The target is an Hpt domain-containing protein from a Rhodobiaceae bacterium.

Target sequence: MAQAALKHDYEEPAQGATPGVANHSDGRQIDLVHLARQTLGDVNLEREVLSLFVVQSQVYLLRLQAAETPADWKRAAHTIKGSARGIGAWPLAEAAEAAETLQGKMHDLAHRDTVDLLLRRVSETNACIRQYFDEKTV

Starting binder: MSEEERVKREIRRFKKRLLRIFRRALERIERAGSEAEAIRIYDESIDEAFEVDDEIDSRHPEYAPESGSIIILILQLLLRRQIRRRRRR

Folding the sequences together gives this model.
Amino acid sequence: MAQAALKHDYEEPAQGATPGVANHSDGRQIDLVHLARQTLGDVNLEREVLSLFVVQSQVYLLRLQAAETPADWKRAAHTIKGSARGIGAWPLAEAAEAAETLQGKMHDLAHRDTVDLLLRRVSETNACIRQYFDEKTV
Amino acid sequence: MSEEERVKREIRRFKKRLLRIFRRALERIERAGSEAEAIRIYDESIDEAFEVDDEIDSRHPEYAPESGSIIILILQLLLRRQIRRRRRR
């Protein structure tokens, strides 16, 4: 298992080397002005809220994937949306809003594609959070 | 009174409703008979809070990014701390 994770780290797969694809270093995944406004510039509170988001977003993604009813699906998507809005993660919030309104049979192709999109958006948001923490410690 | 002032007052009332939800949740978690019950109260309270947030987002979409979403995250931090304190009892 460790070998598979290490292989992922050293290999450059199609990591957004695709021409024209925006990368995470743009800083557009989290609106830091919004976050600073909402926390009144309290750096410790920013860190606590962002750390909560990293943990809770994984929980809500698991609930979304496990949803067997439209109500459970909508609840999980709605909570991702609200949490993303709280920290200013607008691209993630937009994807979660679309997920929230999705109709159809659980686990159909549209729902699976939506989960894949949300997984990607959360990963991008969490990478931005990690970079933010690294920048603040310097 | 201007329309902006009226909307701000309504948003403040919704934020007060969020605080009441979390105050009640803190009290219920303290009195819970088990950790499983405390976690259930936490989950129910978060669901209720985000439903209130959705209501304000619907009424005032122009203020949605600045509504109660961050306050819900902060209050979640407080509830999680209460559950951790309960474990140590």
């Amino acid at each position: 298992m460790a070998q598979a994770a290490l292989k992922h780290d050293y290999e450059e797969p199609a990591q957004g080397a695709t021409p024209g694809v925006a990368n995470h270093s743009d800083g557009r995944q989290i609106d830091l002005v919004h976050l600073a406004r909402q926390t009144l510039g309290d750096v410790n509170l920013e860190r606590e809220v962002l750390s909560l988001f990293v943990v809770q977003s994984q929980v809500y993604l698991l609930r979304l994937q496990a949803a067997e009813t439209p109500a459970d699906w909508k609840r999980a998507a709605h909570t991702i949306k609200g949490s993303a809005r709280g920290i200013g993660a607008w691209p993630l919030a937009e994807a979660a809003e679309a997920a929230e309104t999705l109709q159809g049979k659980m686990h159909d192709l549209a729902h699976r594609d939506t989960v894949d999109l949300l997984l990607r958006r959360v990963s991008e948001t969490n990478a931005c959070i990690r970079q933010y923490f690294d920048e603040k410690t310097v | 009174m201007s329309e902006e002032e009226r909307v701000k007052r309504e948003i403040r009332r919704f934020k007060k409703r969020l605080l009441r939800i979390f105050r009640r949740a803190l009290e219920r978690i303290e009195r819970a008979g088990s950790e499983a019950e405390a976690i259930r109260i936490y989950d129910e309270s978060i669901d209720e809070a985000f439903e209130v947030d959705d209501e304000i987002d619907s009424r005032h979409p122009e203020y949605a990014p600045e509504s109660g979403s961050i306050i819900i995250l902060i209050l979640q931090l407080l509830l999680r701390r209460q559950i951790r304190r309960r474990r140590r009892r």

All structures and binding outcomes here are computed predictions, with none measured in an experiment.

## Variant 1

Problem: Is the binder mutation D54T predicted to benefit engagement of the target?

Solution: No, it appears inconsequential. On helix 2, D54 rests against target H78 and forms a salt bridge with K81, but lies near the like-charged E100. Threonine gives up the bridge, removes the repulsion and hydrogen bonds to H78, so gains and losses may cancel. The starting design remains the baseline.

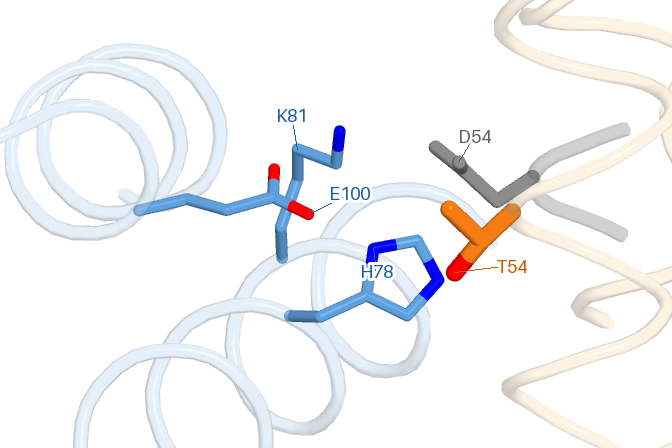
D54T, with the old side chain gray, the new one orange and target H78, K81 and E100 blue. Here and below, any dashes link polar atoms that lie close in one sampled model; the text goes by what most predictions agree on, which may be fewer bonds.

## Variant 2

Problem: Does I70D strengthen or weaken the modelled complex?

Solution: It weakens it greatly. I70, on helix 3, packs against target Q38, V49 and G86, whereas the aspartate variant has no reliable placement. Burying a charge on this largely nonpolar patch is probably too costly.

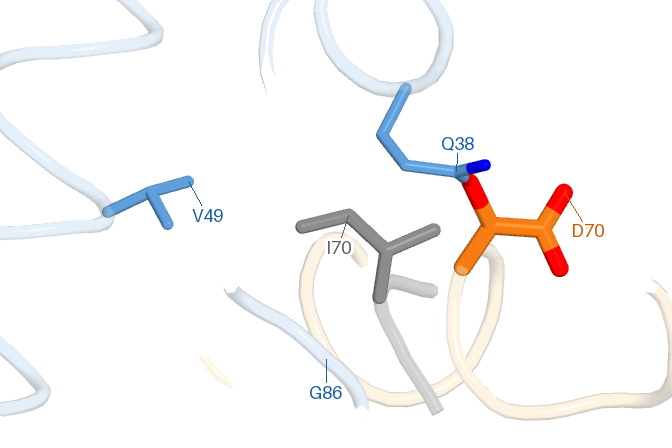
I70D beside target Q38, V49 and G86.

## Variant 3

Problem: Is D47V expected to damage the interface?

Solution: No, predicted binding holds. D47, on helix 2, leans on target R75 and pairs with its charge, while valine only grazes R63 and R75. Elsewhere, binder D54 gains hydrogen bonds to target H78, and binder R80 loses one to target Q56. The salt bridge seems dispensable.

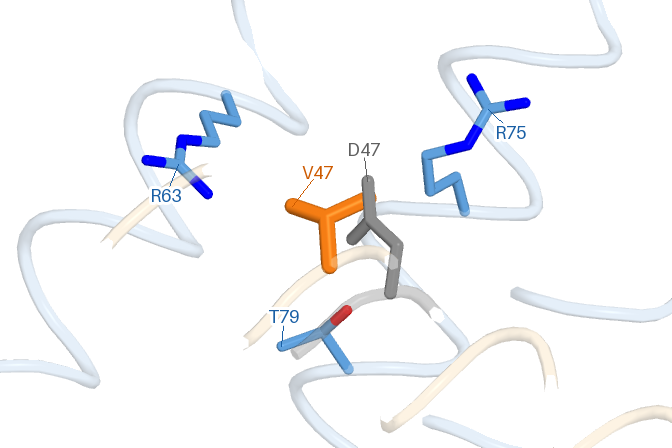
D47V with target R63, R75 and T79.

## Variant 4

Problem: Should Y42F+E66K+R80Y bind worse than the baseline?

Solution: No, the prediction is about the same. F42 settles against target Q56, which the tyrosine only brushed. Loop residue 66 loses its salt bridge to target R37, and Y80 stays on target L52 but drops the hydrogen bond to Q56. Either these polar links matter little or the new packing offsets them.

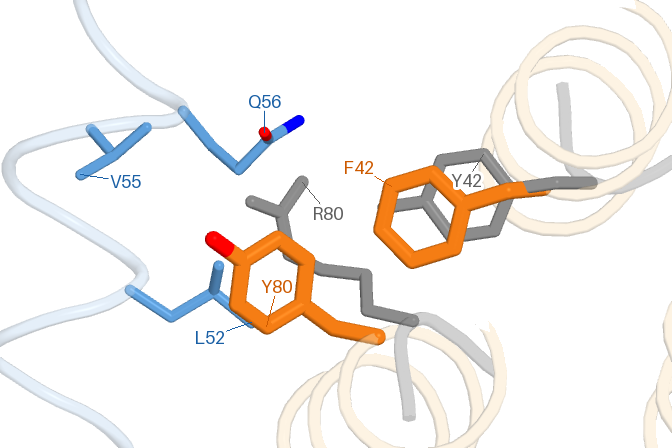
R80Y and Y42F near target L52, V55 and Q56.

## Variant 5

Problem: What is the predicted binding outcome of A38M+D53N+S69G?

Solution: No meaningful shift. Binder positions 38 and 53 make no lasting contact before or after. S69 rests on target R85, while glycine merely skims G82 and G86, suggesting that the serine contributes little.

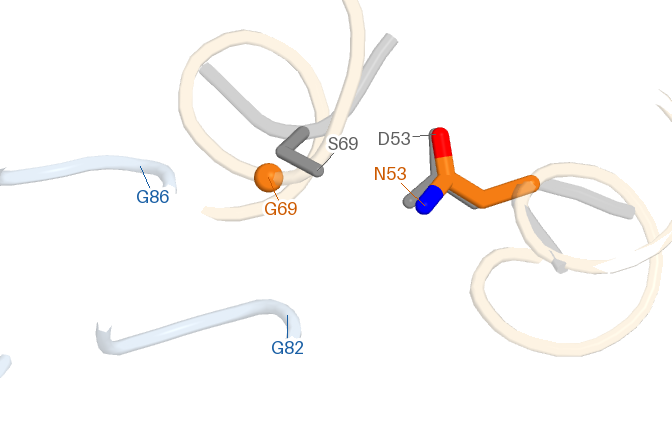
S69G and D53N with target G82 and G86, the old binder overlaid on the new pose.

## Variant 6

Problem: Can F50I+D54E+Q76R+R81L be regarded as beneficial in the model?

Solution: No, it is strongly detrimental, and the binder's position becomes uncertain. In the baseline, F50 covers target H78, T79 and G82, Q76 hydrogen bonds to target Y60, and R81 pairs with target E48. Removing the ring may leave a gap, and a longer acid at 54 could approach target E100, but the four effects cannot be separated.

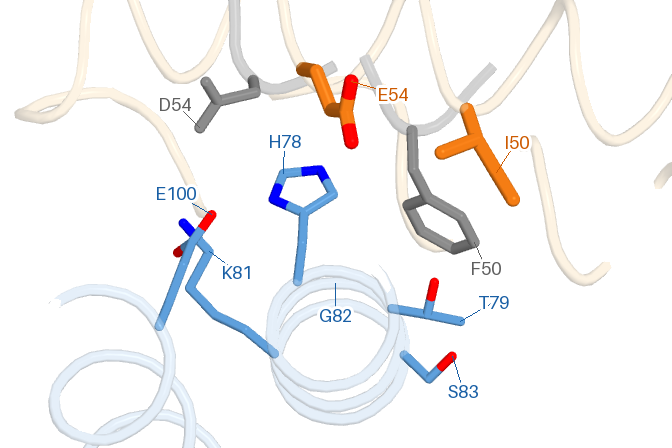
F50I and D54E with target H78, T79, K81, G82, S83 and E100.

## Variant 7

Problem: Is R80N predicted to strengthen or weaken the complex?

Solution: It does neither. R80, on helix 3, lies against target L52 and hydrogen bonds to Q56. The shorter asparagine hardly reaches L52, but binder Q76 picks up a bond to Q56, which may compensate.

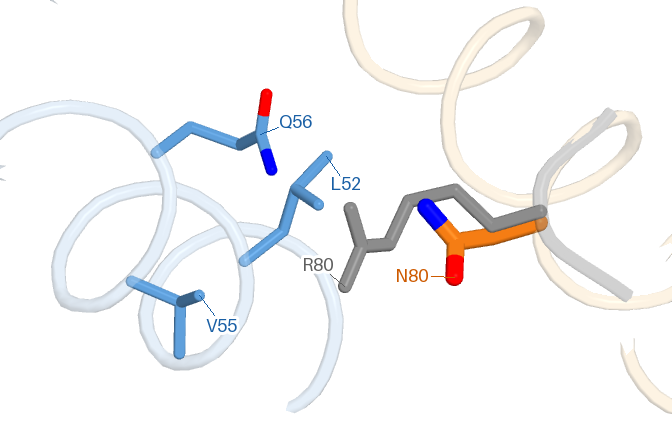
R80N near target L52, V55 and Q56.

## Variant 8

Problem: Would you expect E51R+I74A+Q76M to damage the interface?

Solution: Yes, predicted binding suffers badly, with no dependable pose. E51 only brushes target H78, but I74 packs against target L45 and Q76 bonds to target Y60. Alanine offers less nonpolar surface and methionine is a poor hydrogen-bonding partner, so both are suspects, though neither is tested alone.

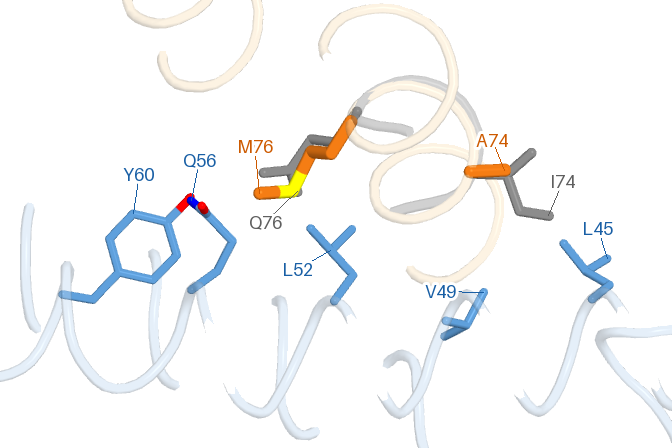
Q76M and I74A with target L45, V49, L52, Q56 and Y60.

## Variant 9

Problem: Should V7I+I46D+S69L+L73A bind worse than the baseline?

Solution: Yes, far worse by prediction, and it finds no convincing placement. V7 has no stable target contact, I46 grazes target Y60, and S69 touches target R85. L73 sits against target V49, S83 and G86, where alanine could leave a cavity. The new charge at 46 or the bulk at 69 may also contribute.

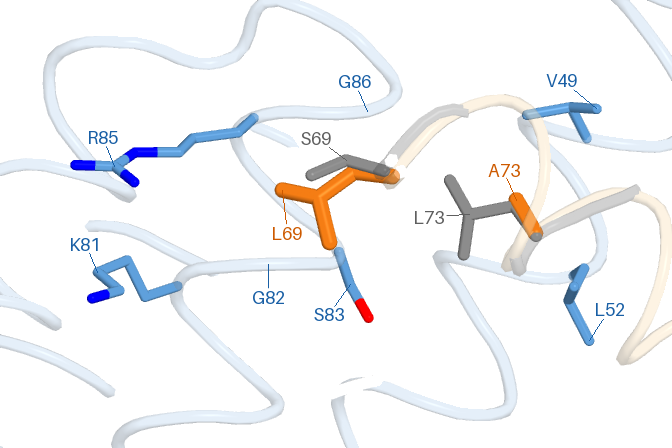
S69L and L73A with target V49, L52, R85 and G86, the variant overlaid on the earlier pose.

## Variant 10

Problem: What binding outcome is computed for D57W+L73W+R81K?

Solution: An improvement, making this the new baseline. On helix 2, W57 trades a salt bridge with target R85 for packing against R85 and W90, surfaces that suit an aromatic ring. Binder D54 takes over that bridge. W73 extends the leucine's contacts to target L52, F53, Q56 and I87, and hydrogen bonds to the S83 backbone. Meanwhile, position 81 loses its link to target E48, and binder Q76 its bond to target Y60. This variant alone cannot tell us which mutation helps.

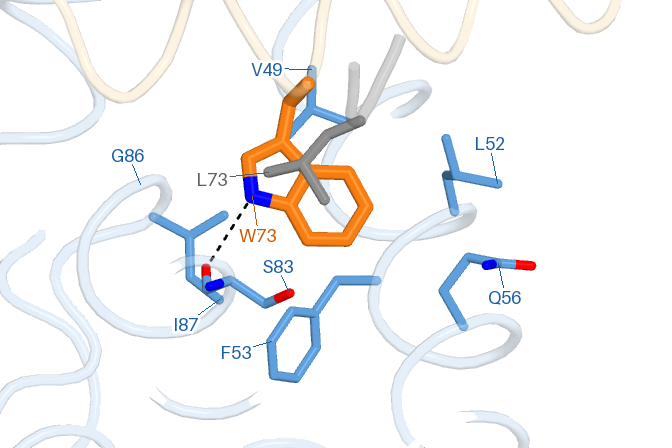
L73W among target V49, L52, F53, Q56, S83, G86 and I87.

## Variant 11

Problem: Is W73L predicted to benefit engagement of the target?

Solution: Yes, it is beneficial, and becomes the baseline. Leucine keeps only target V49, L52 and G86 from the tryptophan's many contacts. However, the binder shifts, its I70 packs against target G86, and its Q76 regains target Y60. Tryptophan may fit at the expense of its neighbours, so more contacts need not mean a better design. The earlier gain now points to D57W+R81K, both carried forward.

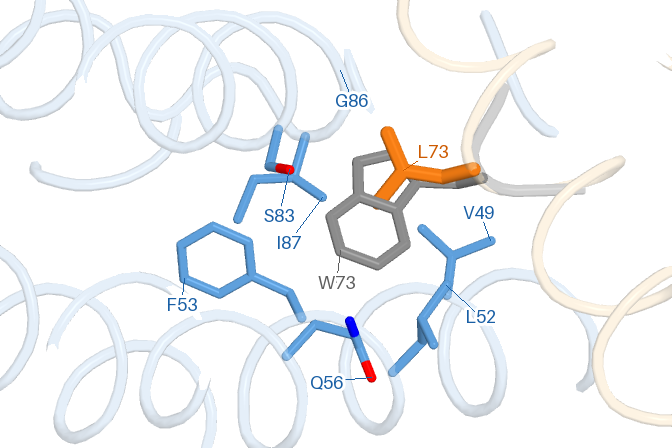
W73L among target V49, L52, F53, Q56, S83, G86 and I87.

## Variant 12

Problem: Does P65E+S69Q+L77A strengthen or weaken the predicted complex?

Solution: It weakens it severely, leaving the pose unresolved. In the baseline, P65 lies on target W90, S69 on target R85, and L77 across target E48, V49 and L52. Losing proline may loosen the loop, and alanine removes nonpolar packing from helix 3. Either could matter, as could the longer side chain at 69.

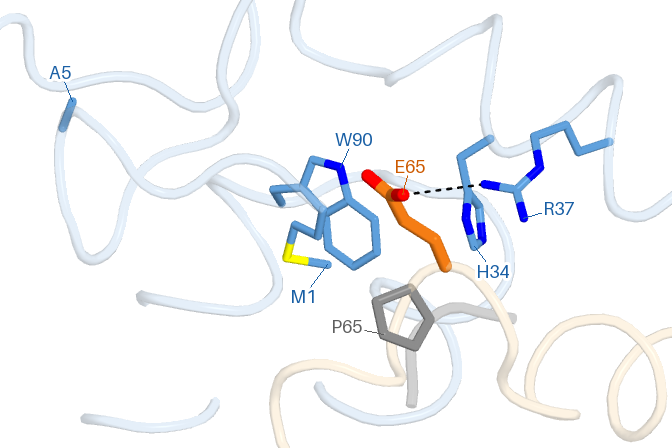
P65E with target M1, A5, H34, R37 and W90.

## Variant 13

Problem: Does L73I+Q76H+L77W+R80E damage the modelled interface?

Solution: Yes, binding likely suffers greatly, and no trustworthy pose emerges. All four original residues contact target L52 from helix 3. Changing branching, bulk and charge together plausibly spoils that shared fit, but no single mutation can be blamed.

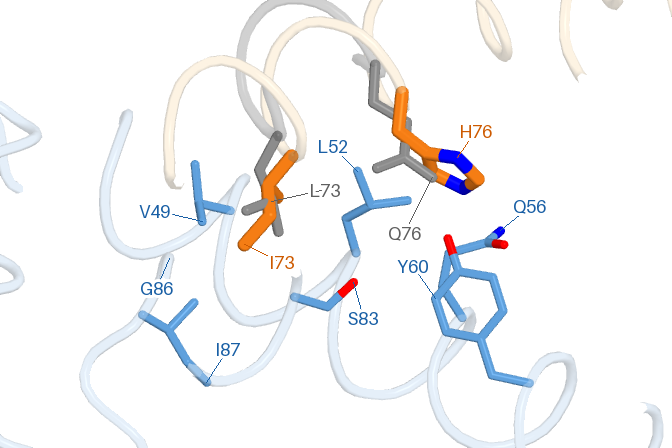
L73I and Q76H with target V49, L52, Q56, Y60, S83, G86 and I87.

## Variant 14

Problem: Should D54N+W57E+E66Y+S69W bind worse than the baseline?

Solution: Yes, it is predicted to be much worse. N54 keeps target H78 but loses the salt bridges to K81 and R85. E57 inherits those bridges, along with the proximity to target E100, and gives up the packing on R85 and W90. Y66 leaves target R37 for P13 and A17, while W69 lies on target G82 and R85. The binder shifts, and its F50 loses target S83. The new contacts apparently cannot replace the old fit.

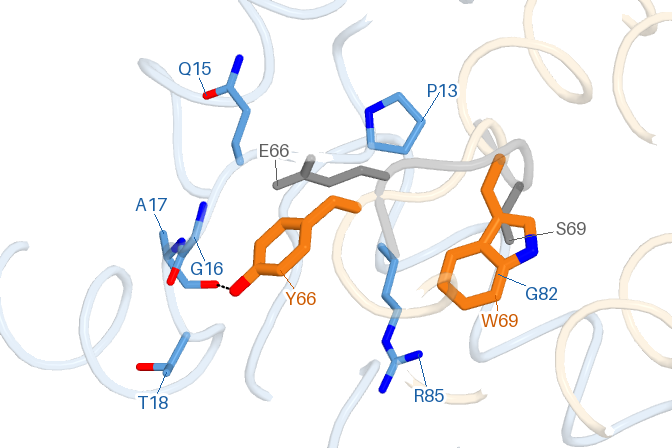
E66Y and S69W with target P13, A17, G82 and R85, the old binder overlaid on the new pose.

## Variant 15

Problem: What is the expected binding outcome of I46V+D47L+F50Y+I70K?

Solution: A large reduction. V46 remains marginal, L47 keeps target R75 but loses a hydrogen bond to T79, and Y50 stops packing on T79. K70 retains target Q38 but abandons V49 and G86, and binder Q76 loses target Y60. The result echoes I70D, suggesting that either charge is unwelcome at 70, though lysine is not isolated here.

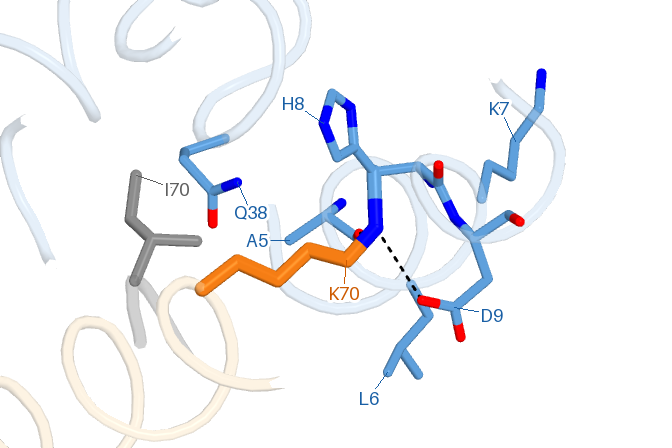
I70K with target residues A5 to D9 and Q38, the old binder overlaid on the new pose.

## Variant 16

Problem: Can R23E+I46M+D47F+E51Q be regarded as beneficial for predicted binding?

Solution: Yes, and it becomes the baseline. E23 and M46 make no persistent target contact. F47 gives up a hydrogen bond to target T79 but spans R75 and H78. Q51 packs on H78 with a backbone hydrogen bond, where glutamate only brushed it. Elsewhere, binder Y42 replaces R80 as a partner of target Q56, binder K81 pairs with target E48, and binder L73 slips off target L52. Fuller coverage of H78 may explain the gain.

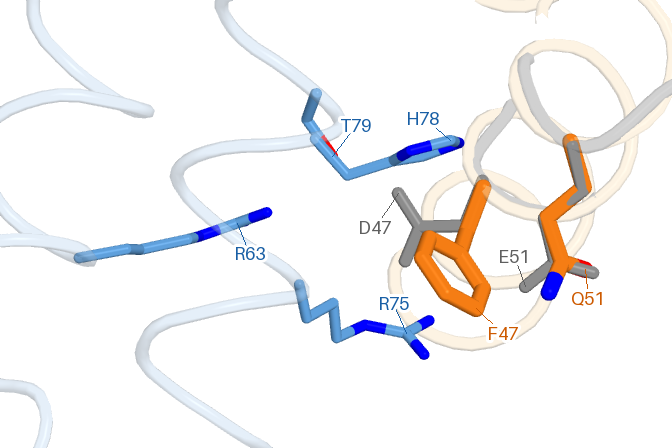
D47F and E51Q with target R63, R75, H78 and T79.

## Variant 17

Problem: Does F47D strengthen or weaken the computed complex?

Solution: It weakens it, so F47 stays. Aspartate forms a salt bridge with target R75, but both it and binder Q51 lose their packing on target H78. Since valine was no better than aspartate earlier, the advantage probably comes from a ring broad enough to reach both R75 and H78, beyond simply being nonpolar.

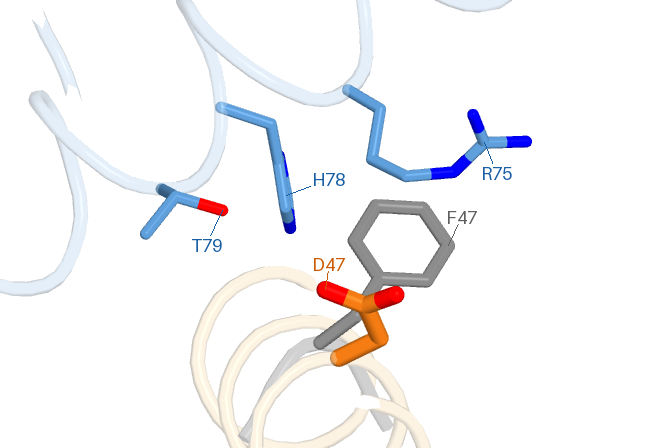
F47D with target R75, H78 and T79.

## What the target wants

The best design is variant 16, carrying R23E+I46M+D47F+E51Q+D57W+R81K. It has a confidently modelled interface and is predicted to bind far better than the start.

Final binder: MSEEERVKREIRRFKKRLLRIFERALERIERAGSEAEAIRIYDESMFEAFQVDDEIWSRHPEYAPESGSIIILILQLLLRKQIRRRRRR

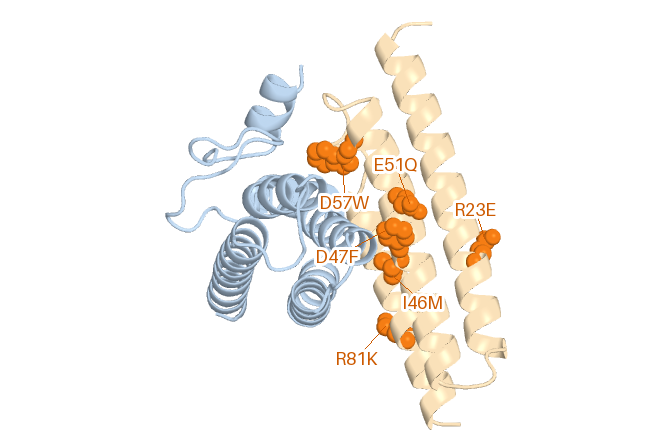
The final complex, with the target pale blue, the binder pale orange and side chains that differ from the start as orange spheres.

On binder helix 2, the predictions favor aromatic rings: F47 over target R75 and H78, F50 over target T79, G82 and S83, and W57 against target R85 and W90. Only F47 is tested on its own.

On helix 3, they favor medium-sized aliphatic side chains at I70, L73, I74 and L77, facing target L45, V49, L52 and G86. The evidence is clearest for avoiding aspartate at 70 and tryptophan at 73. Lysine at 70, alanine at 73, 74 or 77, and replacements of P65 or Q76 also look risky, though all occur only in combinations.

Polar contacts complete the modelled interface, including binder Q76 with target Q56 and Y60, Q51 with target H78, and D43 with target R63. Binder positions 54, 66 and 80 tolerate some substitutions. Overall, the predictions favor well-fitted packing over simply adding salt bridges or bulk.